Fitting an antibody to the CARD domain of CARD9

The site on the CARD domain of human CARD9 (caspase recruitment domain-containing protein 9) poses a problem of mixed chemistry. Its helices put greasy side chains right beside glutamates and lysines, so a binder has to cover nonpolar surface without leaving buried charges unpaired. Our binder is an antibody Fv. Every structure here is predicted, and every verdict on binding is computed from those models rather than measured.

The target sequence: NDDECWSVLEGFRVTLTSVIDPSRITPYLRQCKVLNPDDEEQVLSDPNLVIRKRKVGVLLDILQRTGHKGYVAFLESLELYYPQLYKKVTGKE

The starting antibody: VH: QVQLVQSGAEVKKPGSSVKVSCKASGGIDSNKAISWVRQAPGQGLEYLGWIVLDYGTAKYNEKFKGRVTITADKSTSTAYMELSSLRSEDTAVYYCARMAVVEEVVVPNFKYWGQGTMVTVSS VL: DVVMTQSPLSLPVTLGQPASISCRSSQSLLNSDGDTYLYWFQQRPGQSPRRLIYKGSIRSSGVPDRFSGSGSGTDFTLKISRVEAEDVGVYYCMQAIQFPYTFGQGTKLEIK

Modelled complex:
């Protein structure tokens, strides 16, 4: 079930990395305790991650390590801040 | 899964007070706000106010200022709405609903609702 | 307070036919963040409200695709493409751009 959920999101990786500004959702993810301060700094402030697409890619990889909790938190962040994207990845068109 | 469970129905006399509870459970987000909404029999929905559980900060619809008090017990994730100086027109079903809070900002999403608590005010 | 006005207040519909509910606000619900703070709720007989549509047009999880929300600024519409028996209930629009949050009067949908 957890593997299935993350596998579905992986099918949308190109779209997710193209659309999401990670700074919009990382506060919620930190609050949910699926993103720790060191990882957040890596995503947002690492000078070697210059473009947004790479930042979101790293973010997704970090969240996958948290299993189901990270999946739920990520979807909730989309529901709050990227509702059209949420609709797309949850299978509602 | 997120659930909001409210206390049971109440019958009260005019002039008294009622206190309704709403316990939030489930979900991964620890920071939340609880809204209170009421519905008189056969009528529409009316917003009372909200409270942020972690901070205890509450905001009230001016219509009810002085009569409504919204409080929280963070340790049990429970919000309380107390309405004083009850009148017959306060007879209603009282609902709680959950909102998200991100970095002290309330995000009104209203995805989750309690089952409702009937409060009847009669002599 | 932002005034929310729904029409019609009573909506008898034949099964399988479309239904449309209008909601008008006394001020724009478009926020500076680009989001529209307009919500639609369904309340089936004897039940709590259920969020159908949020941010003007986004269908909530678990809501059938026959429900859609549209509109902008001050004028909003909830449409049901083909009404089913389970759709009986009262529908409310709500604004959350400005506290206190306010609801429309409700539209009672019935099967005729």
């Amino acid at each position: 079930n957890d593997d299935e959920c993350w596998s579905v999101l992986e099918g949308f990786r190109v779209t997710l990395t193209s659309v999401i500004d990670p700074s919009r959702i990382t506060p919620y993810l930190r609050q949910c305790k699926v993103l720790n301060p060191d990882d957040e700094e890596q995503v947002l402030s690492d000078p070697n991650l210059v473009i947004r697409k790479r930042k979101v890619g790293v973010l997704l990889d970090i969240l996958q390590r948290t299993g189901h909790k990270g999946y739920v938190a990520f979807l909730e962040s989309l529901e709050l801040y990227y509702p059209q994207l949420y609709k797309k990845v949850t299978g509602k068109e | 899964q997120v659930q909001l469970v409210q206390s049971g129905a109440e019958v009260k006399k005019p002039g008294s007070s009622v206190k309704v509870s709403c316990k939030a459970s489930g979900g991964i987000d620890s920071n939340k706000a609880i809204s209170w909404v009421r519905q008189a029999p056969g009528q529409g929905l009316e917003y009372l106010g909200w409270i942020v559980l972690d901070y205890g900060t509450a905001k009230y619809n001016e219509k009810f200022k002085g009569r409504v008090t919204i409080t929280a017990d963070k340790s049990t994730s429970t919000a309380y709405m107390e309405l004083s100086s009850l009148r017959s027109e306060d007879t209603a079903v009282y609902y709680c609903a959950r909102m998200a809070v991100v970095e002290e900002v309330v995000v009104p999403n209203f995805k989750y609702w309690g089952q409702g608590t009937m409060v009847t005010v009669s002599s | 307070d932002v005034v929310m006005t729904q029409s019609p207040l009573s909506l008898p519909v034949t099964l399988g036919q479309p239904a449309s509910i209008s909601c008008r606000s006394s001020q724009s619900l478009l926020n500076s963040d680009g989001d529209t703070y307009l919500y639609w709720f369904q309340q089936r007989p004897g039940q709590s409200p259920r969020r159908l549509i949020y941010k003007g047009s986004i269908r909530s999880s678990g809501v059938p695709d026959r429900f859609s929300g549209s509109g902008s600024g001050t004028d909003f519409t909830l449409k049901i493409s083909r009404v089913e028996a389970e759709d009986v209930g009262v529908y409310y629009c709500m604004q959350a751009i400005q506290f206190p949050y306010t609801f429309g009067q409700g539209t009672k949908l019935e099967i005729k």

Numbering runs sequentially along each chain rather than following an antibody scheme. At the start, heavy CDR-H1 lies against target Cys32 and Lys69, heavy CDR-H3 reaches from target Pro27 to Leu80, and the light chain meets the stretch from target Glu79 to Lys87.

Round 1. Heavy D29M in CDR-H1 comes with light R59H in CDR-L2, and computed binding goes down. Heavy Asp29 originally touches target Tyr28 and Cys32 and hydrogen-bonds to Gln31, while light Arg59 sits near the similarly charged target Lys87. The variant cannot be placed reliably, so its contacts offer no explanation.

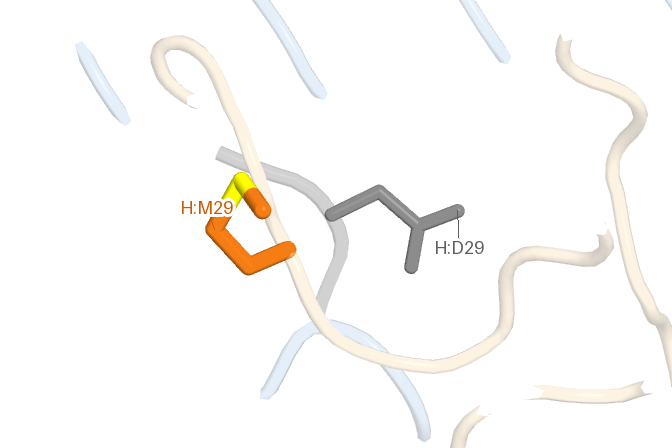
Heavy D29M, with the old binder overlaid on the new pose and no target residue near enough to draw; close-ups show old side chains in gray, new ones in orange and target residues in blue. Throughout, dashed lines are the polar contacts of just the one model drawn; only those that persist from model to model count as bonds in the text.

Round 2. Heavy I28T/D29F/S30F/V52D, spanning CDR-H1 and CDR-H2, scores below the starting design. Heavy Ile28 rests on target Cys32, Lys69, Val72 and Ala73, a largely nonpolar patch that threonine may cover less well. With four substitutions and no trustworthy pose, that remains a guess.

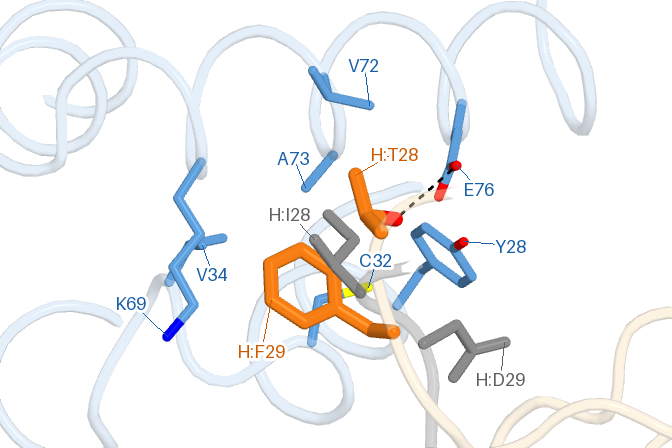
Heavy I28T/D29F with target Tyr28, Cys32, Val34, Lys69, Val72, Ala73 and Glu76.

Round 3. With heavy V102F alone, in CDR-H3, predicted binding is weaker. The valine fits against target Pro27 and Tyr28. A phenyl ring may be too bulky there, although the new model is too uncertain to show it.

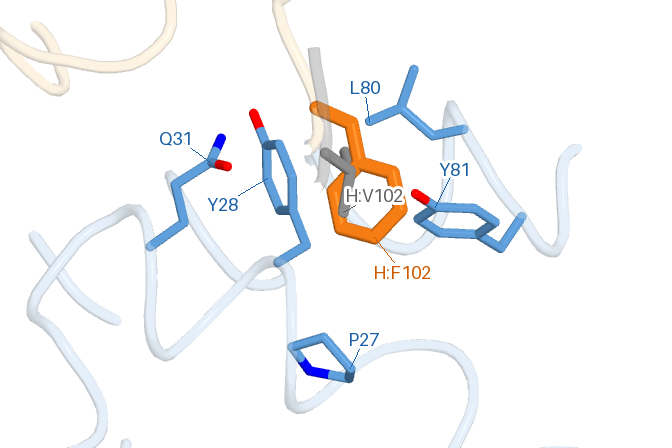
Heavy V102F with target Pro27, Tyr28, Gln31, Leu80 and Tyr81.

Round 4. Heavy A100V/E103M, also in CDR-H3, is expected to hurt. Heavy Ala100 touches target Leu80, and heavy Glu103 forms a salt bridge with target Arg30. Methionine cannot replace that charge pairing, a plausible cost, but the pose is unresolved and neither substitution is tested alone.

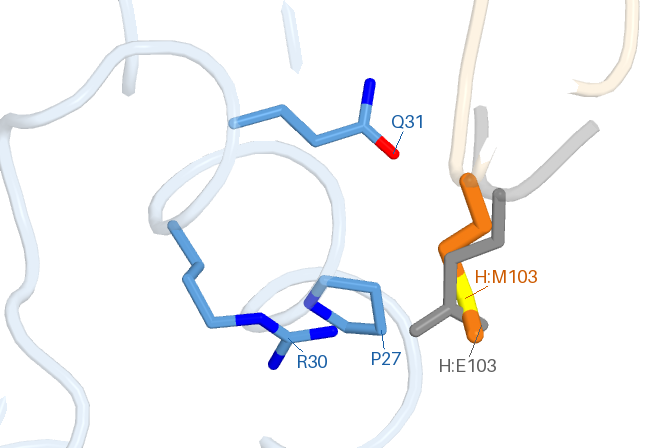
Heavy E103M with target Pro27, Arg30 and Gln31.

Round 5. Heavy D29F is paired with light Y37L in CDR-L1, and computed binding goes up. Heavy Phe29 gives up the aspartate's hydrogen bond and settles on target Cys32, Lys69, Val72, Ala73 and Glu76, taking over part of the patch from heavy Ile28. An aromatic ring plausibly suits this surface better than a carboxylate. Light residue 37 has no stable target contact in either form, though an indirect contribution is possible. Both substitutions carry forward.

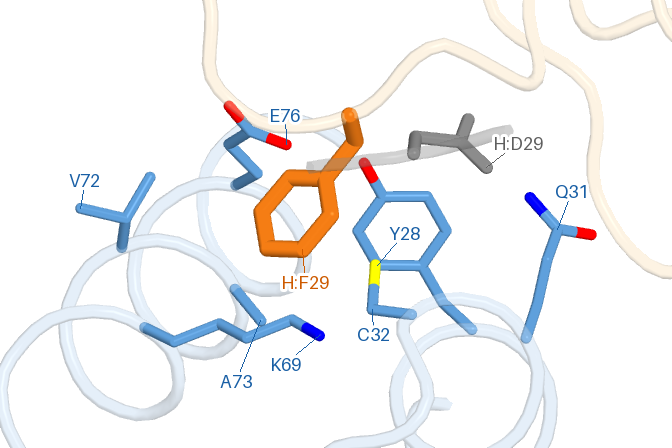
Heavy D29F with target Tyr28, Gln31, Cys32, Lys69, Val72, Ala73 and Glu76.

Round 6. For heavy N109H in CDR-H3 with light D33Y in CDR-L1, the predicted effect is negative. Heavy Asn109 only grazes target Leu80, whereas the histidine hydrogen-bonds to target Glu79, and light Tyr33 newly brushes target Arg24. Elsewhere, heavy Val102 leaves target Pro27, and light Arg59 loses a backbone hydrogen bond with target Lys87. Those losses may outweigh the gains.

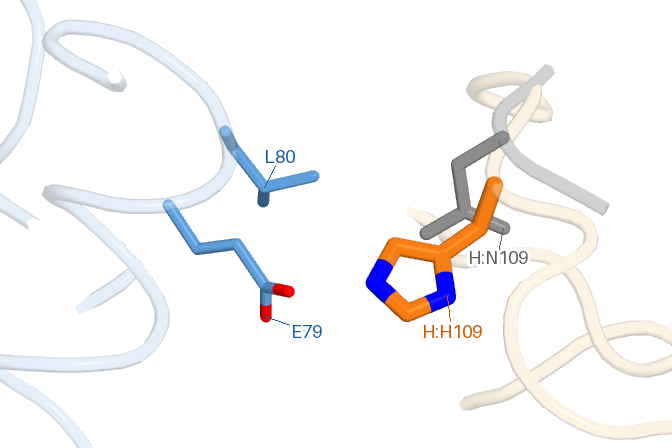
Heavy N109H with target Glu79 and Leu80.

Round 7. Light I58Y, in CDR-L2, leaves computed binding about level. Tyrosine lies on target Pro83 and Gln84 just as isoleucine does, while some polar contacts are exchanged elsewhere. The ring appears to add little, and the isoleucine stays.

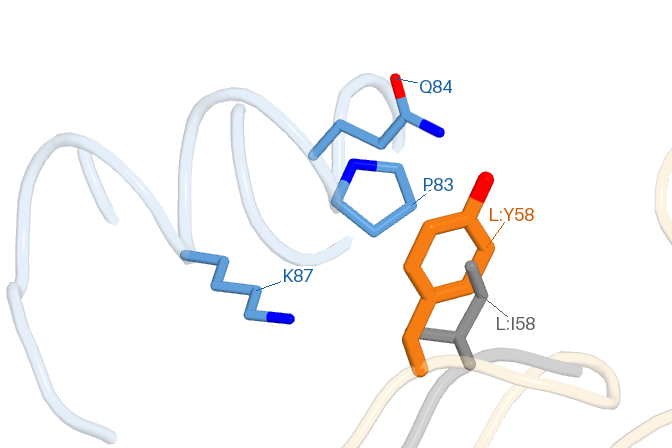
Light I58Y with target Pro83, Gln84 and Lys87.

Round 8. Heavy Y55S/M99E/A100L, across CDR-H2 and CDR-H3, comes with light D33Y, and predicted binding is stronger. Where heavy Ala100 reaches only target Leu80, leucine also reaches Glu76. The antibody shifts, so that heavy Arg98 forms a salt bridge with target Glu76 and heavy Val102 meets target Leu80, while heavy Phe29 leaves target Cys32 and Lys69. The leucine may fill space that alanine leaves empty. The other substituted residues make no lasting target contact, but they could shape the loops, so the credit cannot be assigned. All four are kept.

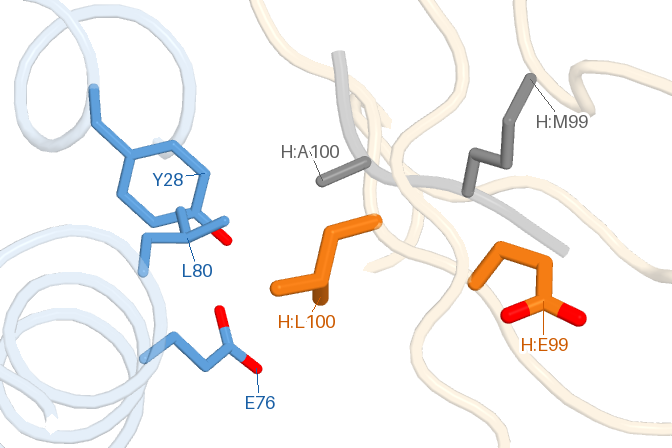
Heavy M99E/A100L with target Tyr28, Glu76 and Leu80.

Round 9. Heavy V52I/N109H scores far below the best design so far. By now heavy Asn109 itself hydrogen-bonds to target Glu79. Histidine keeps that bond and presses against the glutamate, but light Tyr54 stops resting on it and heavy Val102 leaves target Leu80. Heavy residue 52 has no consistent target contact, which makes crowding by the histidine the likelier, though unproven, cause.

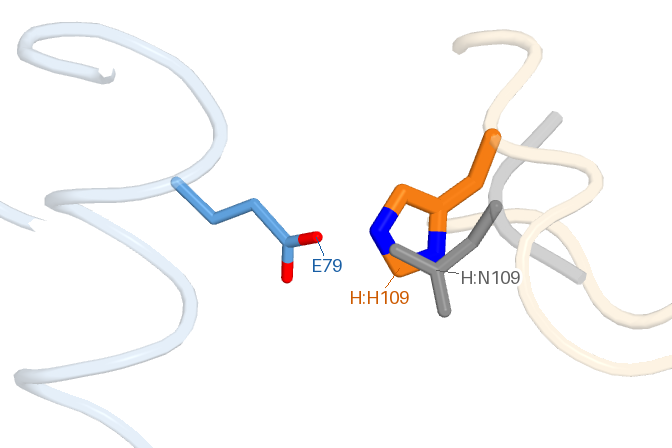
Heavy N109H with target Glu79.

Round 10. With heavy I28T/A33S/L100R and light I97L, computed binding goes down sharply. Heavy Arg100 still touches target Leu80 and pairs with Glu79, but the antibody moves, and heavy Lys32 and Arg98 lose their salt bridges to target Glu76. Heavy Thr28 also loses the isoleucine's hold on target Cys32 and Lys69. Heavy residue 33 in CDR-H1 and light residue 97 in CDR-L3 stay out of steady contact. The new charge pair seems a poor trade for the established ones.

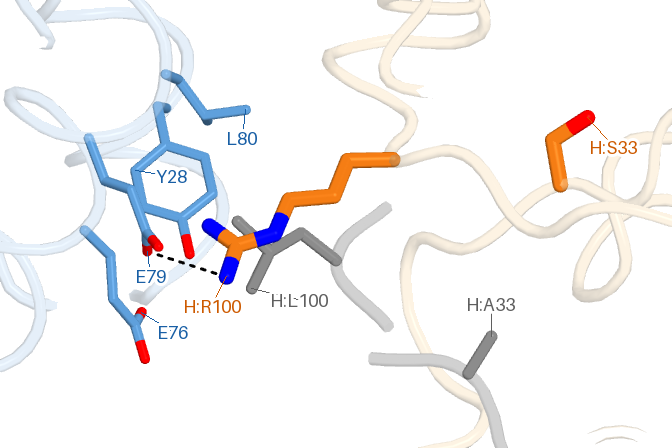
Heavy A33S/L100R with target Tyr28, Glu76, Glu79 and Leu80.

Round 11. Heavy N109R on its own makes predicted binding much weaker. Arginine replaces the hydrogen bond to target Glu79 with a salt bridge and touches Leu80, which looks attractive locally. Yet the pose changes, and heavy Lys32 and Arg98 again part from target Glu76. The long side chain probably cannot fit without displacing the surrounding interface.

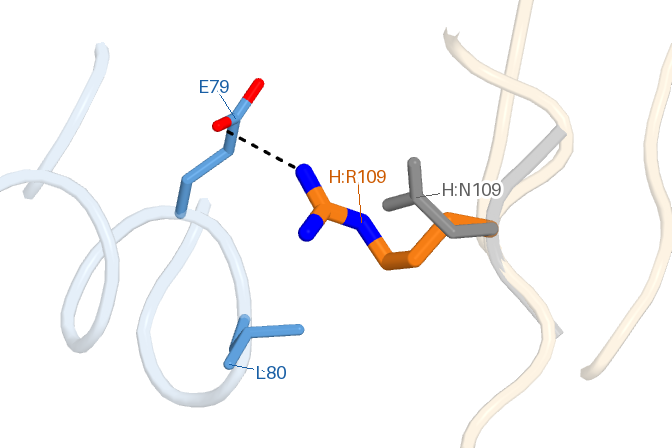
Heavy N109R with target Glu79 and Leu80, the old binder overlaid on the new pose.

Round 12. Light Y54I, in the framework beside CDR-L2, is expected to help. The tyrosine lies against target Glu79 and Tyr86 and hydrogen-bonds to the Glu79 backbone, whereas isoleucine simply rests on the glutamate. Its neighbors take up the polar work: light Lys55 now bonds to that backbone, and light Arg51 to target Tyr86. Heavy Asn31 also gains contact with target Gln31. The smaller side chain may let these partners approach more closely, and it carries forward.

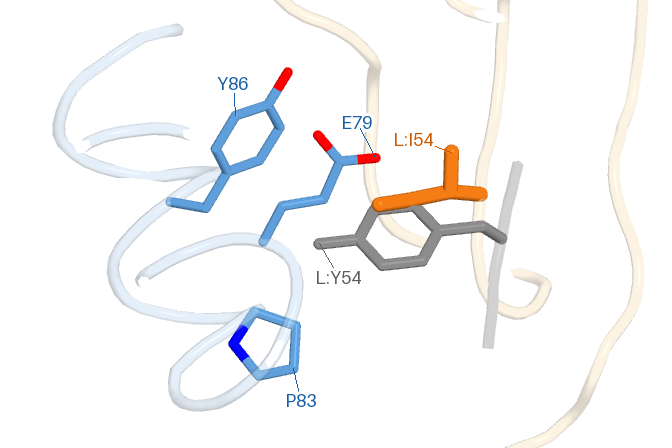
Light Y54I with target Glu79, Pro83 and Tyr86.

Round 13. Heavy L100H with light R59E scores below the best design so far. The histidine keeps the leucine's contacts and adds a hydrogen bond to target Glu79, while light Glu59 turns a likely repulsion from target Lys87 into a salt bridge. However, the antibody repositions, with heavy Ile28 and Asn31 leaving target Cys32 as heavy Phe29 moves onto it. The local contacts do not explain the decline, though this wider rearrangement might.

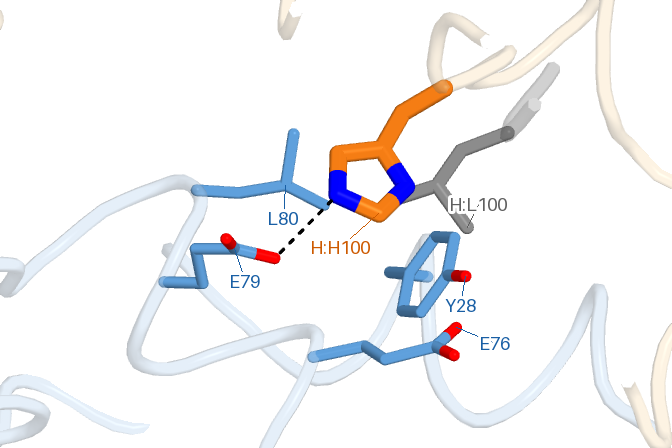
Heavy L100H with target Tyr28, Glu76, Glu79 and Leu80.

Round 14. For heavy S30G/L100W, the predicted effect is roughly neutral. Tryptophan extends the leucine's footprint to target Tyr28 and Glu79, while glycine drops the serine's faint contact with target Gln31 and Lys33. The pose shifts, and heavy Phe29 replaces heavy Ile28 on target Cys32 and Lys69. Gains and losses may cancel, and neither substitution is kept.

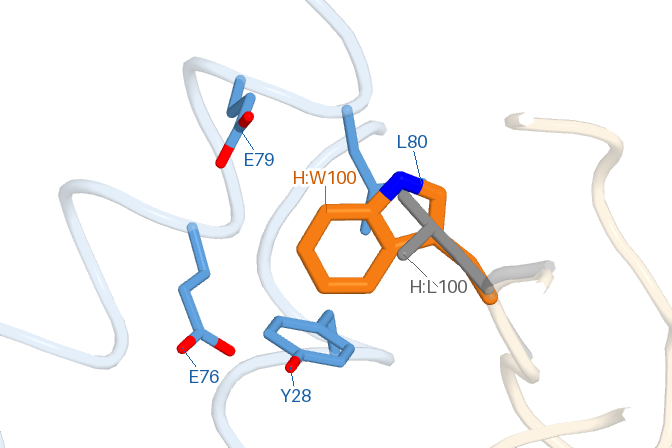
Heavy L100W with target Tyr28, Glu76, Glu79 and Leu80, the old binder overlaid on the new pose.

Round 15. Heavy N109Y sends computed binding steeply down. Tyrosine preserves the hydrogen bond to target Glu79 and leans on that residue, but the antibody shifts and heavy Arg98 loses its salt bridge to target Glu76. As with histidine and arginine, added bulk seems to unsettle contacts elsewhere.

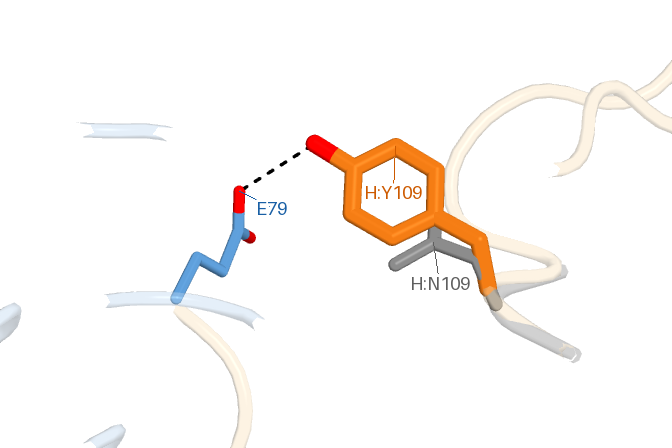
Heavy N109Y with target Glu79, the old binder overlaid on the new pose.

The best design overall comes from round 12 and carries heavy D29F/Y55S/M99E/A100L and light D33Y/Y37L/Y54I. Its predicted binding is far stronger than that of the starting antibody, and its interface is modelled with moderate confidence.

The final antibody: VH: QVQLVQSGAEVKKPGSSVKVSCKASGGIFSNKAISWVRQAPGQGLEYLGWIVLDSGTAKYNEKFKGRVTITADKSTSTAYMELSSLRSEDTAVYYCARELVVEEVVVPNFKYWGQGTMVTVSS VL: DVVMTQSPLSLPVTLGQPASISCRSSQSLLNSYGDTLLYWFQQRPGQSPRRLIIKGSIRSSGVPDRFSGSGSGTDFTLKISRVEAEDVGVYYCMQAIQFPYTFGQGTKLEIK

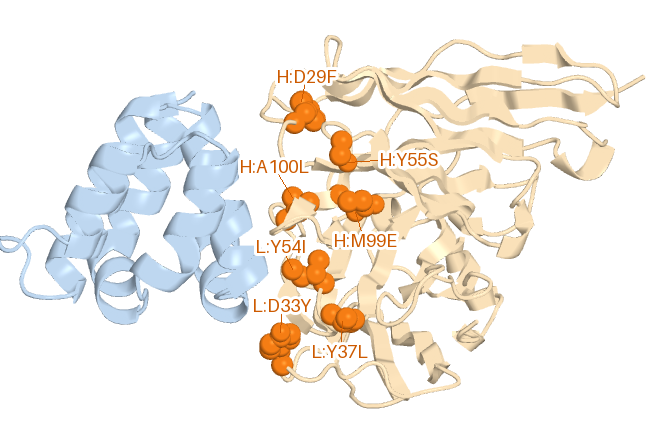
The whole final complex, with the target in pale blue, the binder in pale orange and side chains that differ from the start as orange spheres.

So what does this target want? The predictions favor nonpolar cover for target Leu80, with polar partners for the glutamates beside it. Heavy Leu100 and Val102 supply the cover. At heavy position 100, tryptophan appears tolerated, while designs with arginine or histidine fare worse, though all come with other substitutions. Heavy Lys32 and Arg98 provide positive charges for target Glu76, and light Arg51 and the compact heavy Asn109 serve target Glu79.

At one edge, the models favor a hydrophobic CDR-H1 residue, heavy Ile28, against target Cys32 and Lys69, with heavy Asn31 alongside. Heavy Phe29 arrives in a favorable round but is not among the main final contacts. At the other edge, they prefer isoleucine to tyrosine at light position 54, with light Lys55 bonding to the target backbone, light Ile58 covering target Pro83, Tyr86 and Lys87, and light Ser61 reaching target Tyr86 and Thr90.

The predictions argue against larger side chains at heavy position 109 and phenylalanine at heavy position 102. They also disfavor gaining a contact with target Glu79 at the expense of the salt bridges to target Glu76, however attractive the new pairing looks on its own.